User: The target is the flagellar motor switch protein FliG from Spirochaeta thermophila, possibly just one domain of it: MKARIPHERILKEARRLDPVSLHNILMRTPDAEIAIPLLFMGEAEQRFLLSVLSEEKAARIRALMGRLQRVKIPYEMYSEVVKNLLIRLQGGRPPDVGTYYRPGIPRG

The starting binder is this nanobody: QVQLQESGGGLVQAGGSLRLSCAASGHTFRLLQMGWFRQAPGKEREFVGAINWNSGSASYADSVKDRFTISRDNAKNTVYLEMNNLKPEDTAVYYCAAARAFRVRASDESDYDYWGQGTQVTVSS

Where does it sit?

Expert: The site on FliG includes helical residues such as Phe40, Gln69, Tyr75 and Tyr78, and a loop running from Val71 to Pro74. All three of the nanobody's CDR loops reach the target. Numbering is sequential along each chain, with no antibody scheme. Every structure and binding effect here is computed, not measured.

User: What does D111M do? Asp111, in the binder's CDR3, only grazes the target's Lys72.

Expert: Predicted affinity is far lower, and the mutant has no reliable pose. So light a contact hardly explains this, though the carboxylate may complement Lys72 or help shape CDR3.

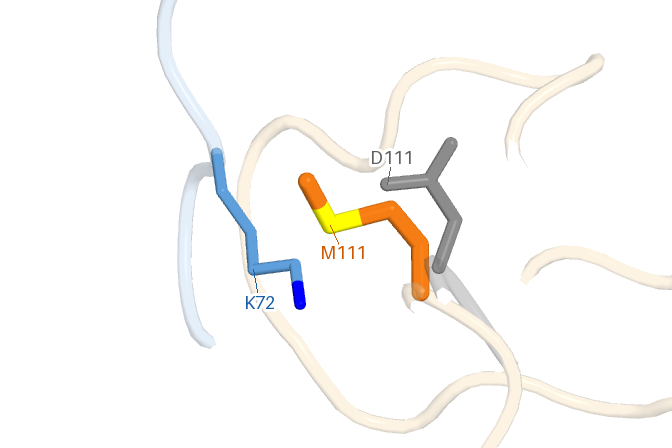
D111M beside Lys72, laid onto the parent's pose, with the old side chain gray, the new one orange and target residues blue. Only one of the repeated predictions is pictured each time, with dashes for its possible hydrogen bonds; some don't hold up in repeat predictions, and the text doesn't count them.

User: And T28S with S55R? Thr28 in CDR1 hydrogen-bonds through its backbone to the target's Arg4, while Ser55 in CDR2 lies against Phe40 and Met41.

Expert: The pair ranks far worse, with no dependable placement. A long, charged arginine may not fit against those hydrophobic residues, but the two edits cannot be separated.

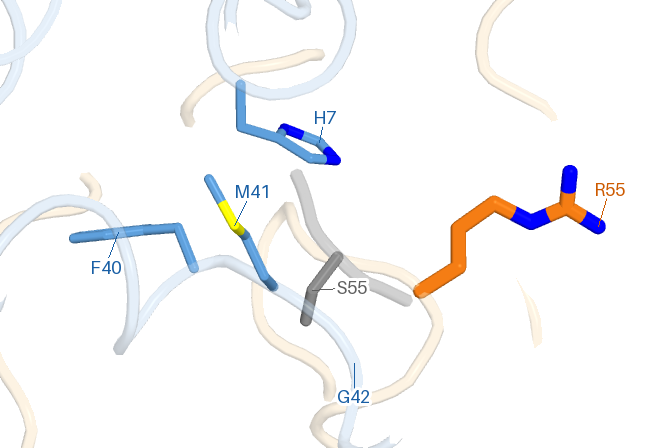
S55R laid onto the parent's pose, near His7, Phe40, Met41 and Gly42.

User: Ser110 in CDR3 brushes the target's Lys72. How does S110T fare?

Expert: It is predicted to be harmful. Threonine keeps the faint contact, while at the target's Arg4 the binder's Phe29 gains packing and Trp53 loses it. These distant shifts offer no clear explanation.

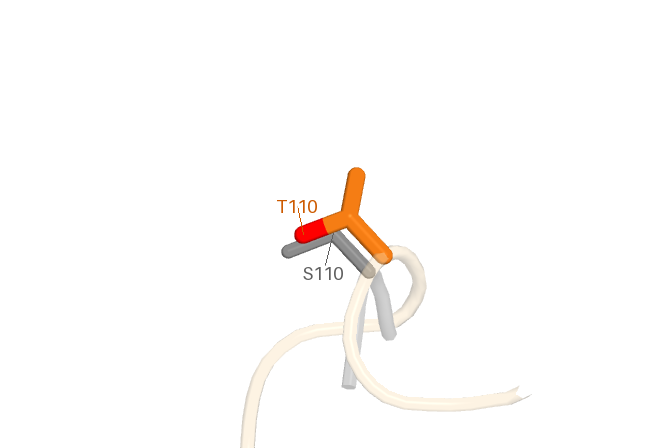
S110T, with no target residue close enough to draw.

User: What about F29T? Phe29 in CDR1 lightly touches the target's Arg4 and Tyr75.

Expert: Computed binding goes up, and this mutant becomes the parent sequence. Thr29 has the same light contacts, and Thr28 loses its backbone hydrogen bond to Arg4. CDR1 may settle better without the bulky ring, but the contacts do not show why.

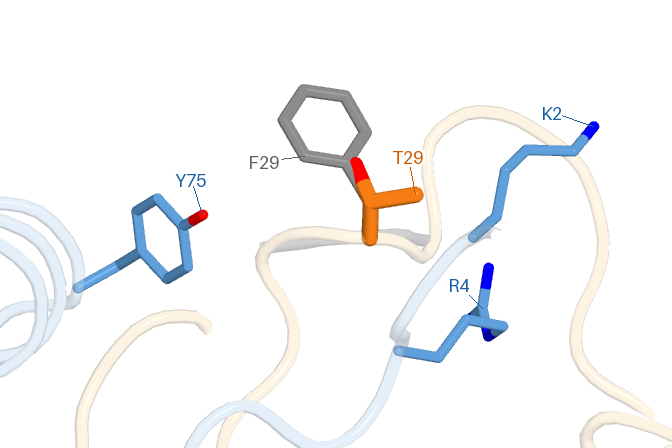
F29T with Lys2, Arg4 and Tyr75.

User: Ser57 in CDR2 has no steady contact with FliG. What happens with S57I?

Expert: The edit is predicted to be neutral and is not kept. Ile57 reaches the target's Met41, but the binder's Ser55 loses Met41 and Asn54 loses Phe40. The gain and losses probably cancel.

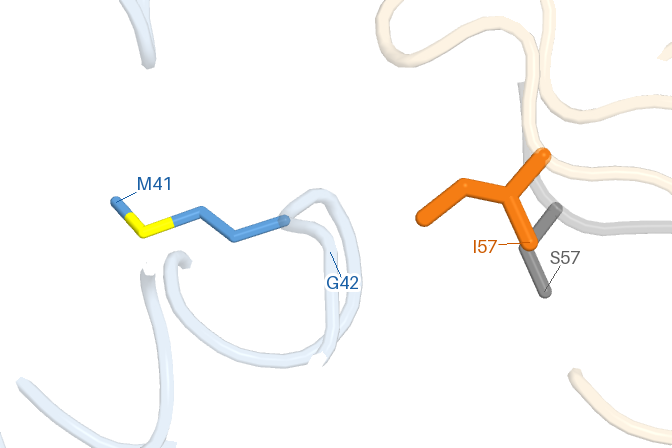
S57I with Met41 and Gly42.

User: Ala101 in CDR3 rests on the target's Lys72. How does A101W compare?

Expert: It ranks worse. Tryptophan still meets Lys72, and the binder's Arg103 gains packing on Arg70, but Asn52 in CDR2 loses its contact with Phe40. The large ring may nudge the nanobody out of position.

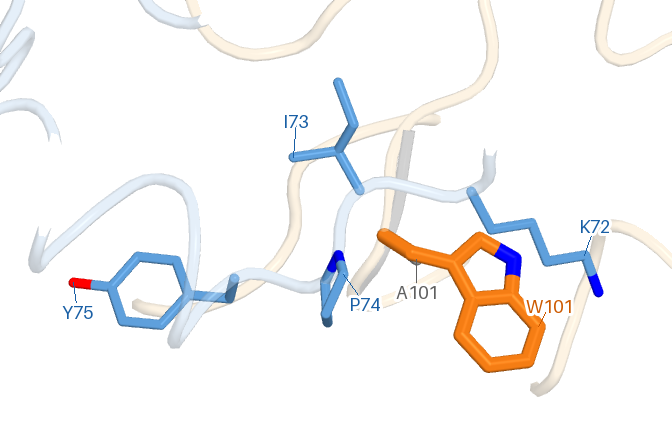
A101W with Lys72, Ile73, Pro74 and Tyr75.

User: Phe102 in CDR3 packs against the target's Phe40 and pairs backbone to backbone with Ile73. What does F102E do?

Expert: Computed binding goes down sharply, and no convincing pose remains. Glutamate could in principle keep the backbone bond, so the likely trouble is a charge replacing a ring on a hydrophobic surface.

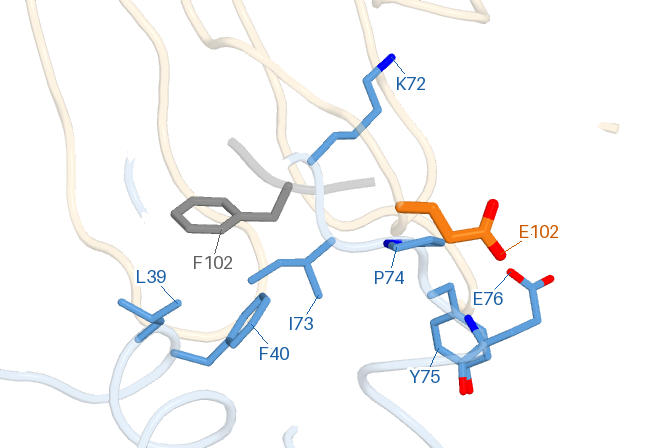
F102E laid onto the parent's pose, near Leu39, Phe40 and Lys72 through Glu76.

User: And F102D, replacing that same ring against Phe40?

Expert: It is predicted to be strongly deleterious, again without a reliable pose. Both acids presumably give up aromatic packing and are costly to shield from water.

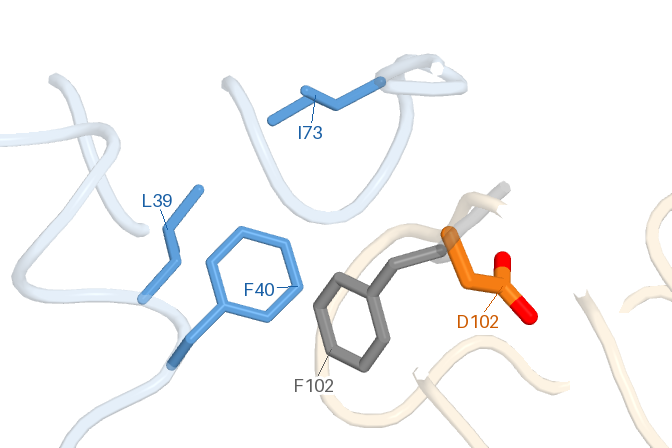
F102D with Leu39, Phe40 and Ile73.

User: What about S55A, at the CDR2 serine touching the target's Phe40 and Met41?

Expert: Predicted affinity is lower. Ala55 keeps Phe40 but loses Met41, and the binder's Asn54 also comes off Phe40. The serine hydroxyl may help hold this turn in shape.

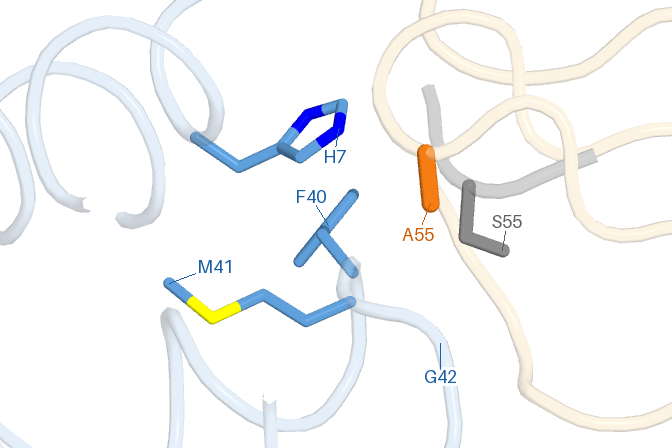
S55A with His7, Phe40, Met41 and Gly42.

User: Leu32 in CDR1 nestles among the target's Phe40, Tyr75 and Tyr78. How does L32I do?

Expert: It ranks far worse, and the nanobody cannot be placed with confidence. Isoleucine is similarly hydrophobic but branches closer to the backbone, which suggests that this aromatic cluster selects for shape.

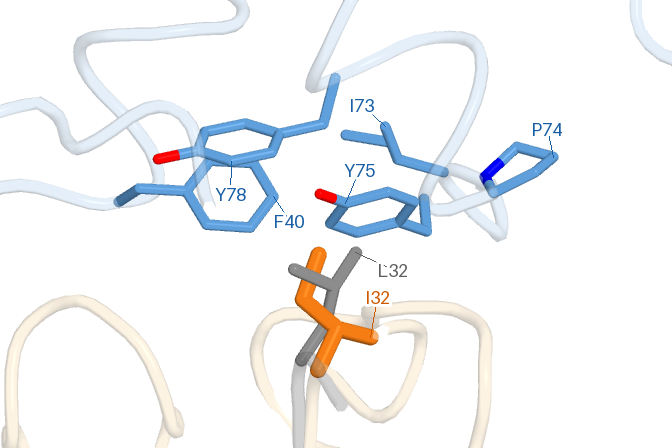
L32I with Phe40, Ile73, Pro74, Tyr75 and Tyr78.

User: In the parent sequence, Arg30 of CDR1 lies on the target's Tyr75 and forms a salt bridge with Glu76. What does R30S do?

Expert: It is predicted to be harmless, with no gain, so the parent sequence stays. Serine still contacts Tyr75 without the salt bridge. That charge pair seems to add little, perhaps because water competes for both partners.

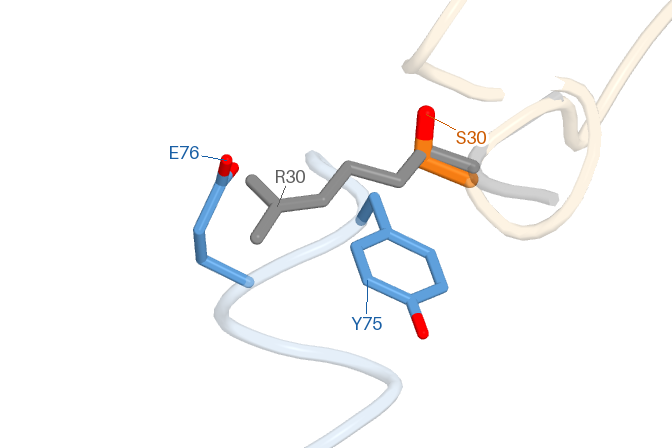
R30S with Tyr75 and Glu76.

User: What about R30V together with V104F? Arg30 has those Tyr75 and Glu76 contacts, and Val104 in CDR3 sits against the target's Gln69.

Expert: Predicted affinity is higher, and both edits join F29T in the parent sequence. Val30 keeps Tyr75 and drops the salt bridge, while Phe104 keeps Gln69 and also reaches Leu39. The added hydrophobic contact is a plausible reason, though neither edit is tested alone.

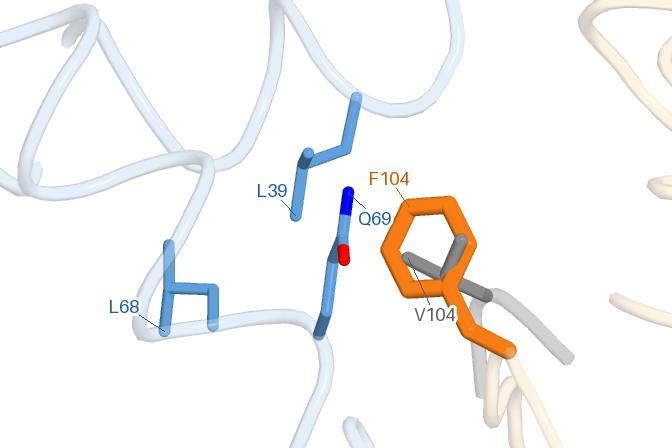
V104F with Leu39, Leu68 and Gln69.

User: How does A101E fare, at the CDR3 alanine resting on the target's Lys72?

Expert: It is predicted to be very harmful. Yet Glu101 keeps the packing and adds a salt bridge to Lys72. Taken with the tryptophan result, this suggests a tight position where even a complementary charge cannot pay for extra bulk.

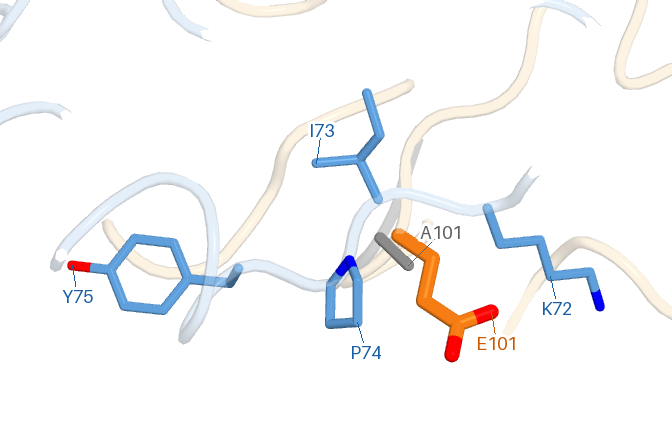
A101E with Lys72, Ile73, Pro74 and Tyr75.

User: Arg100 in CDR3 has a backbone-to-backbone hydrogen bond with the target's Tyr75 and a salt bridge with Glu76. What does R100K change?

Expert: Computed binding stays about level, and arginine is retained. Lysine preserves the backbone bond but loses the salt bridge, so pairing with Glu76 again looks dispensable.

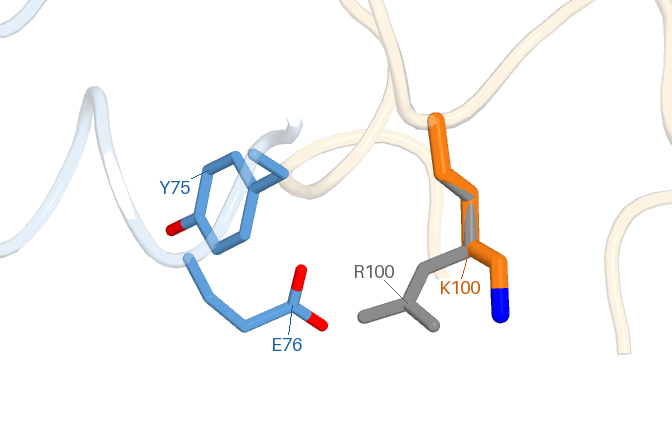
R100K with Tyr75 and Glu76.

User: And F102V with F104N? The binder's Phe102 contacts Phe40 and the Ile73 backbone, while Phe104 covers Leu39 and Gln69.

Expert: Predicted affinity is much lower, with no trustworthy pose. Removing both rings probably strips CDR3 of much of its hydrophobic packing, but the loss cannot be divided between the edits.

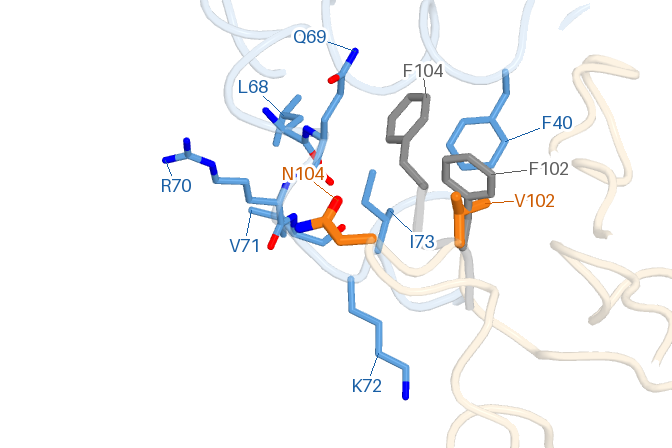
F102V and F104N laid onto the parent's pose, near Phe40 and Leu68 through Ile73.

User: Arg103 in CDR3 now just skims the target's Arg70, Val71 and Lys72. What about R103K?

Expert: It ranks about the same and is not carried forward. Lysine grazes only Val71 and Lys72, suggesting that arginine's particular head group contributes little.

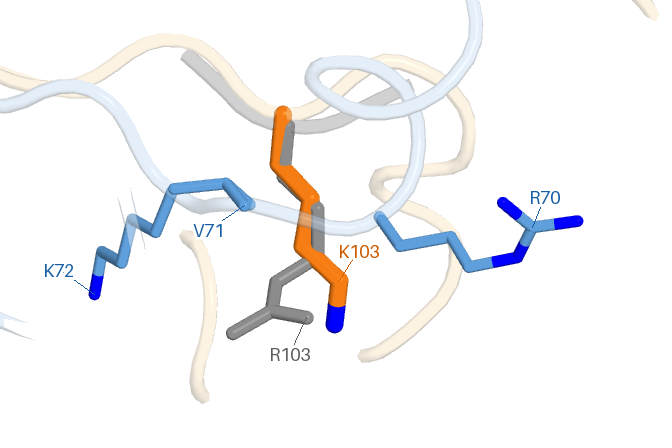
R103K with Arg70, Val71 and Lys72.

User: And R103S, at that same lightly touching arginine?

Expert: This too is predicted to be neutral, so Arg103 stays. Serine brushes Val71 and Lys72, and the binder's Asp111 gains a salt bridge to Lys72. Neither length nor charge appears necessary at 103.

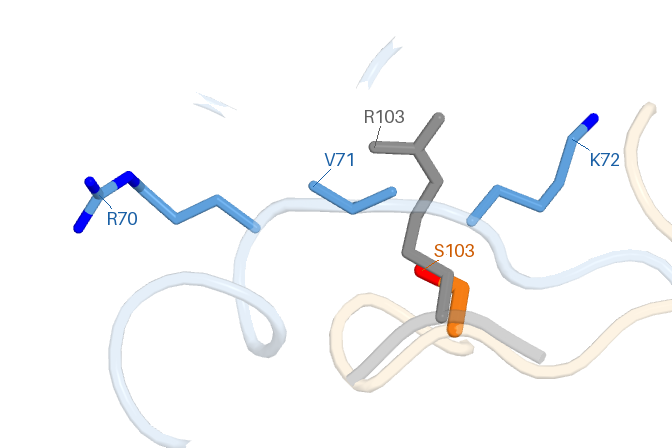
R103S with Arg70, Val71 and Lys72.

User: What does F104L do to the CDR3 position lying on the target's Leu39 and Gln69?

Expert: Computed binding goes down steeply. Leucine holds Gln69 but loses Leu39. This single edit supports the idea that the ring's reach matters, and that hydrophobicity alone is not enough.

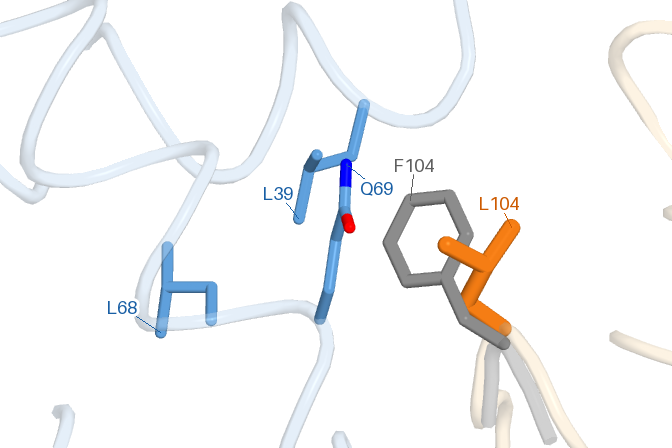
F104L with Leu39, Leu68 and Gln69.

User: Arg105 in CDR3 makes no lasting contact with FliG. How does R105D fare?

Expert: It is predicted to be beneficial and enters the parent sequence. Asp105 has no lasting contact either, but the binder's Asp111 forms a salt bridge with the target's Lys72. That bridge also appears with R103S, without a gain, so it is unlikely to be the whole explanation. Reversing the charge may make CDR3 a better match for a site containing Arg70 and Lys72.

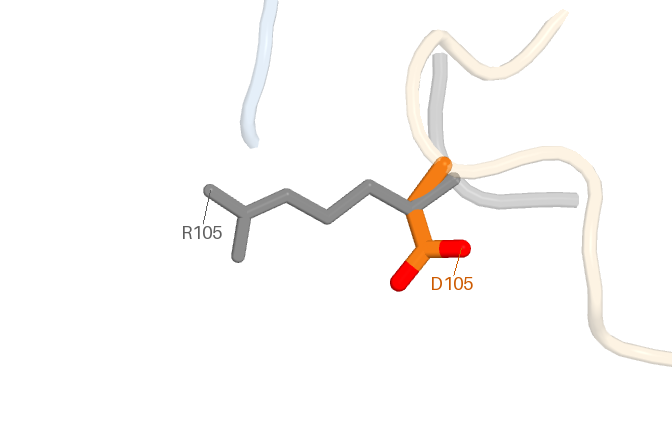
R105D, with no target residue close enough to draw.

User: Which design is best overall?

Expert: The one carrying F29T, R30V, V104F and R105D. Its predicted affinity is far higher than the starting nanobody's, and its interface is modelled with confidence.

Its sequence is: QVQLQESGGGLVQAGGSLRLSCAASGHTTVLLQMGWFRQAPGKEREFVGAINWNSGSASYADSVKDRFTISRDNAKNTVYLEMNNLKPEDTAVYYCAAARAFRFDASDESDYDYWGQGTQVTVSS

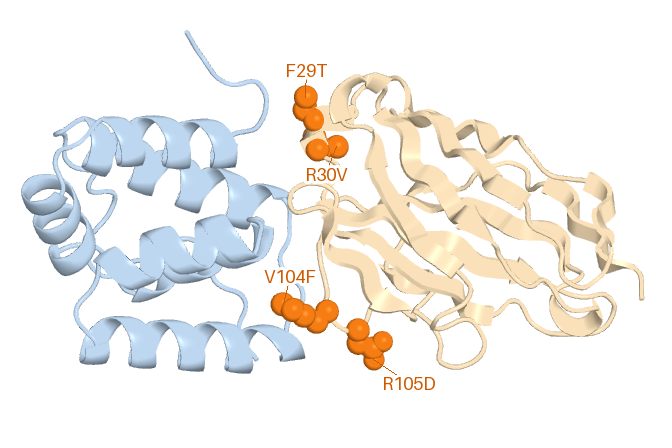
The whole final complex, with FliG pale blue, the nanobody pale orange and the side chains that differ from the start as orange spheres.

User: So what does this target want from a binder?

Expert: The predictions favor closely fitted hydrophobic packing around FliG's Phe40. On the binder, that means leucine at 32 against Phe40, Tyr75 and Tyr78, phenylalanine at 102 against Phe40, and phenylalanine at 104 reaching Leu39 and Gln69. In CDR2, Asn52, Asn54 and Ser55 also meet Phe40, with Asn52 hydrogen-bonding to the Leu39 backbone and serine preferred over alanine at 55.

Backbone hydrogen bonds from binder positions 100 and 102 to the target's Tyr75 and Ile73 appear to align CDR3, with a small alanine favored between them. Away from this core, the predictions favor threonine over phenylalanine at 29, serine over threonine at 110, and aspartate at both 105 and 111. Positions 30, 57 and 103 tolerate the changes tried.

They disfavor acids at 102, larger side chains at 101, isoleucine at 32 and leucine at 104. A salt bridge alone is a poor guide: those to the target's Glu76 look expendable, and one from position 101 to Lys72 comes with a large predicted loss.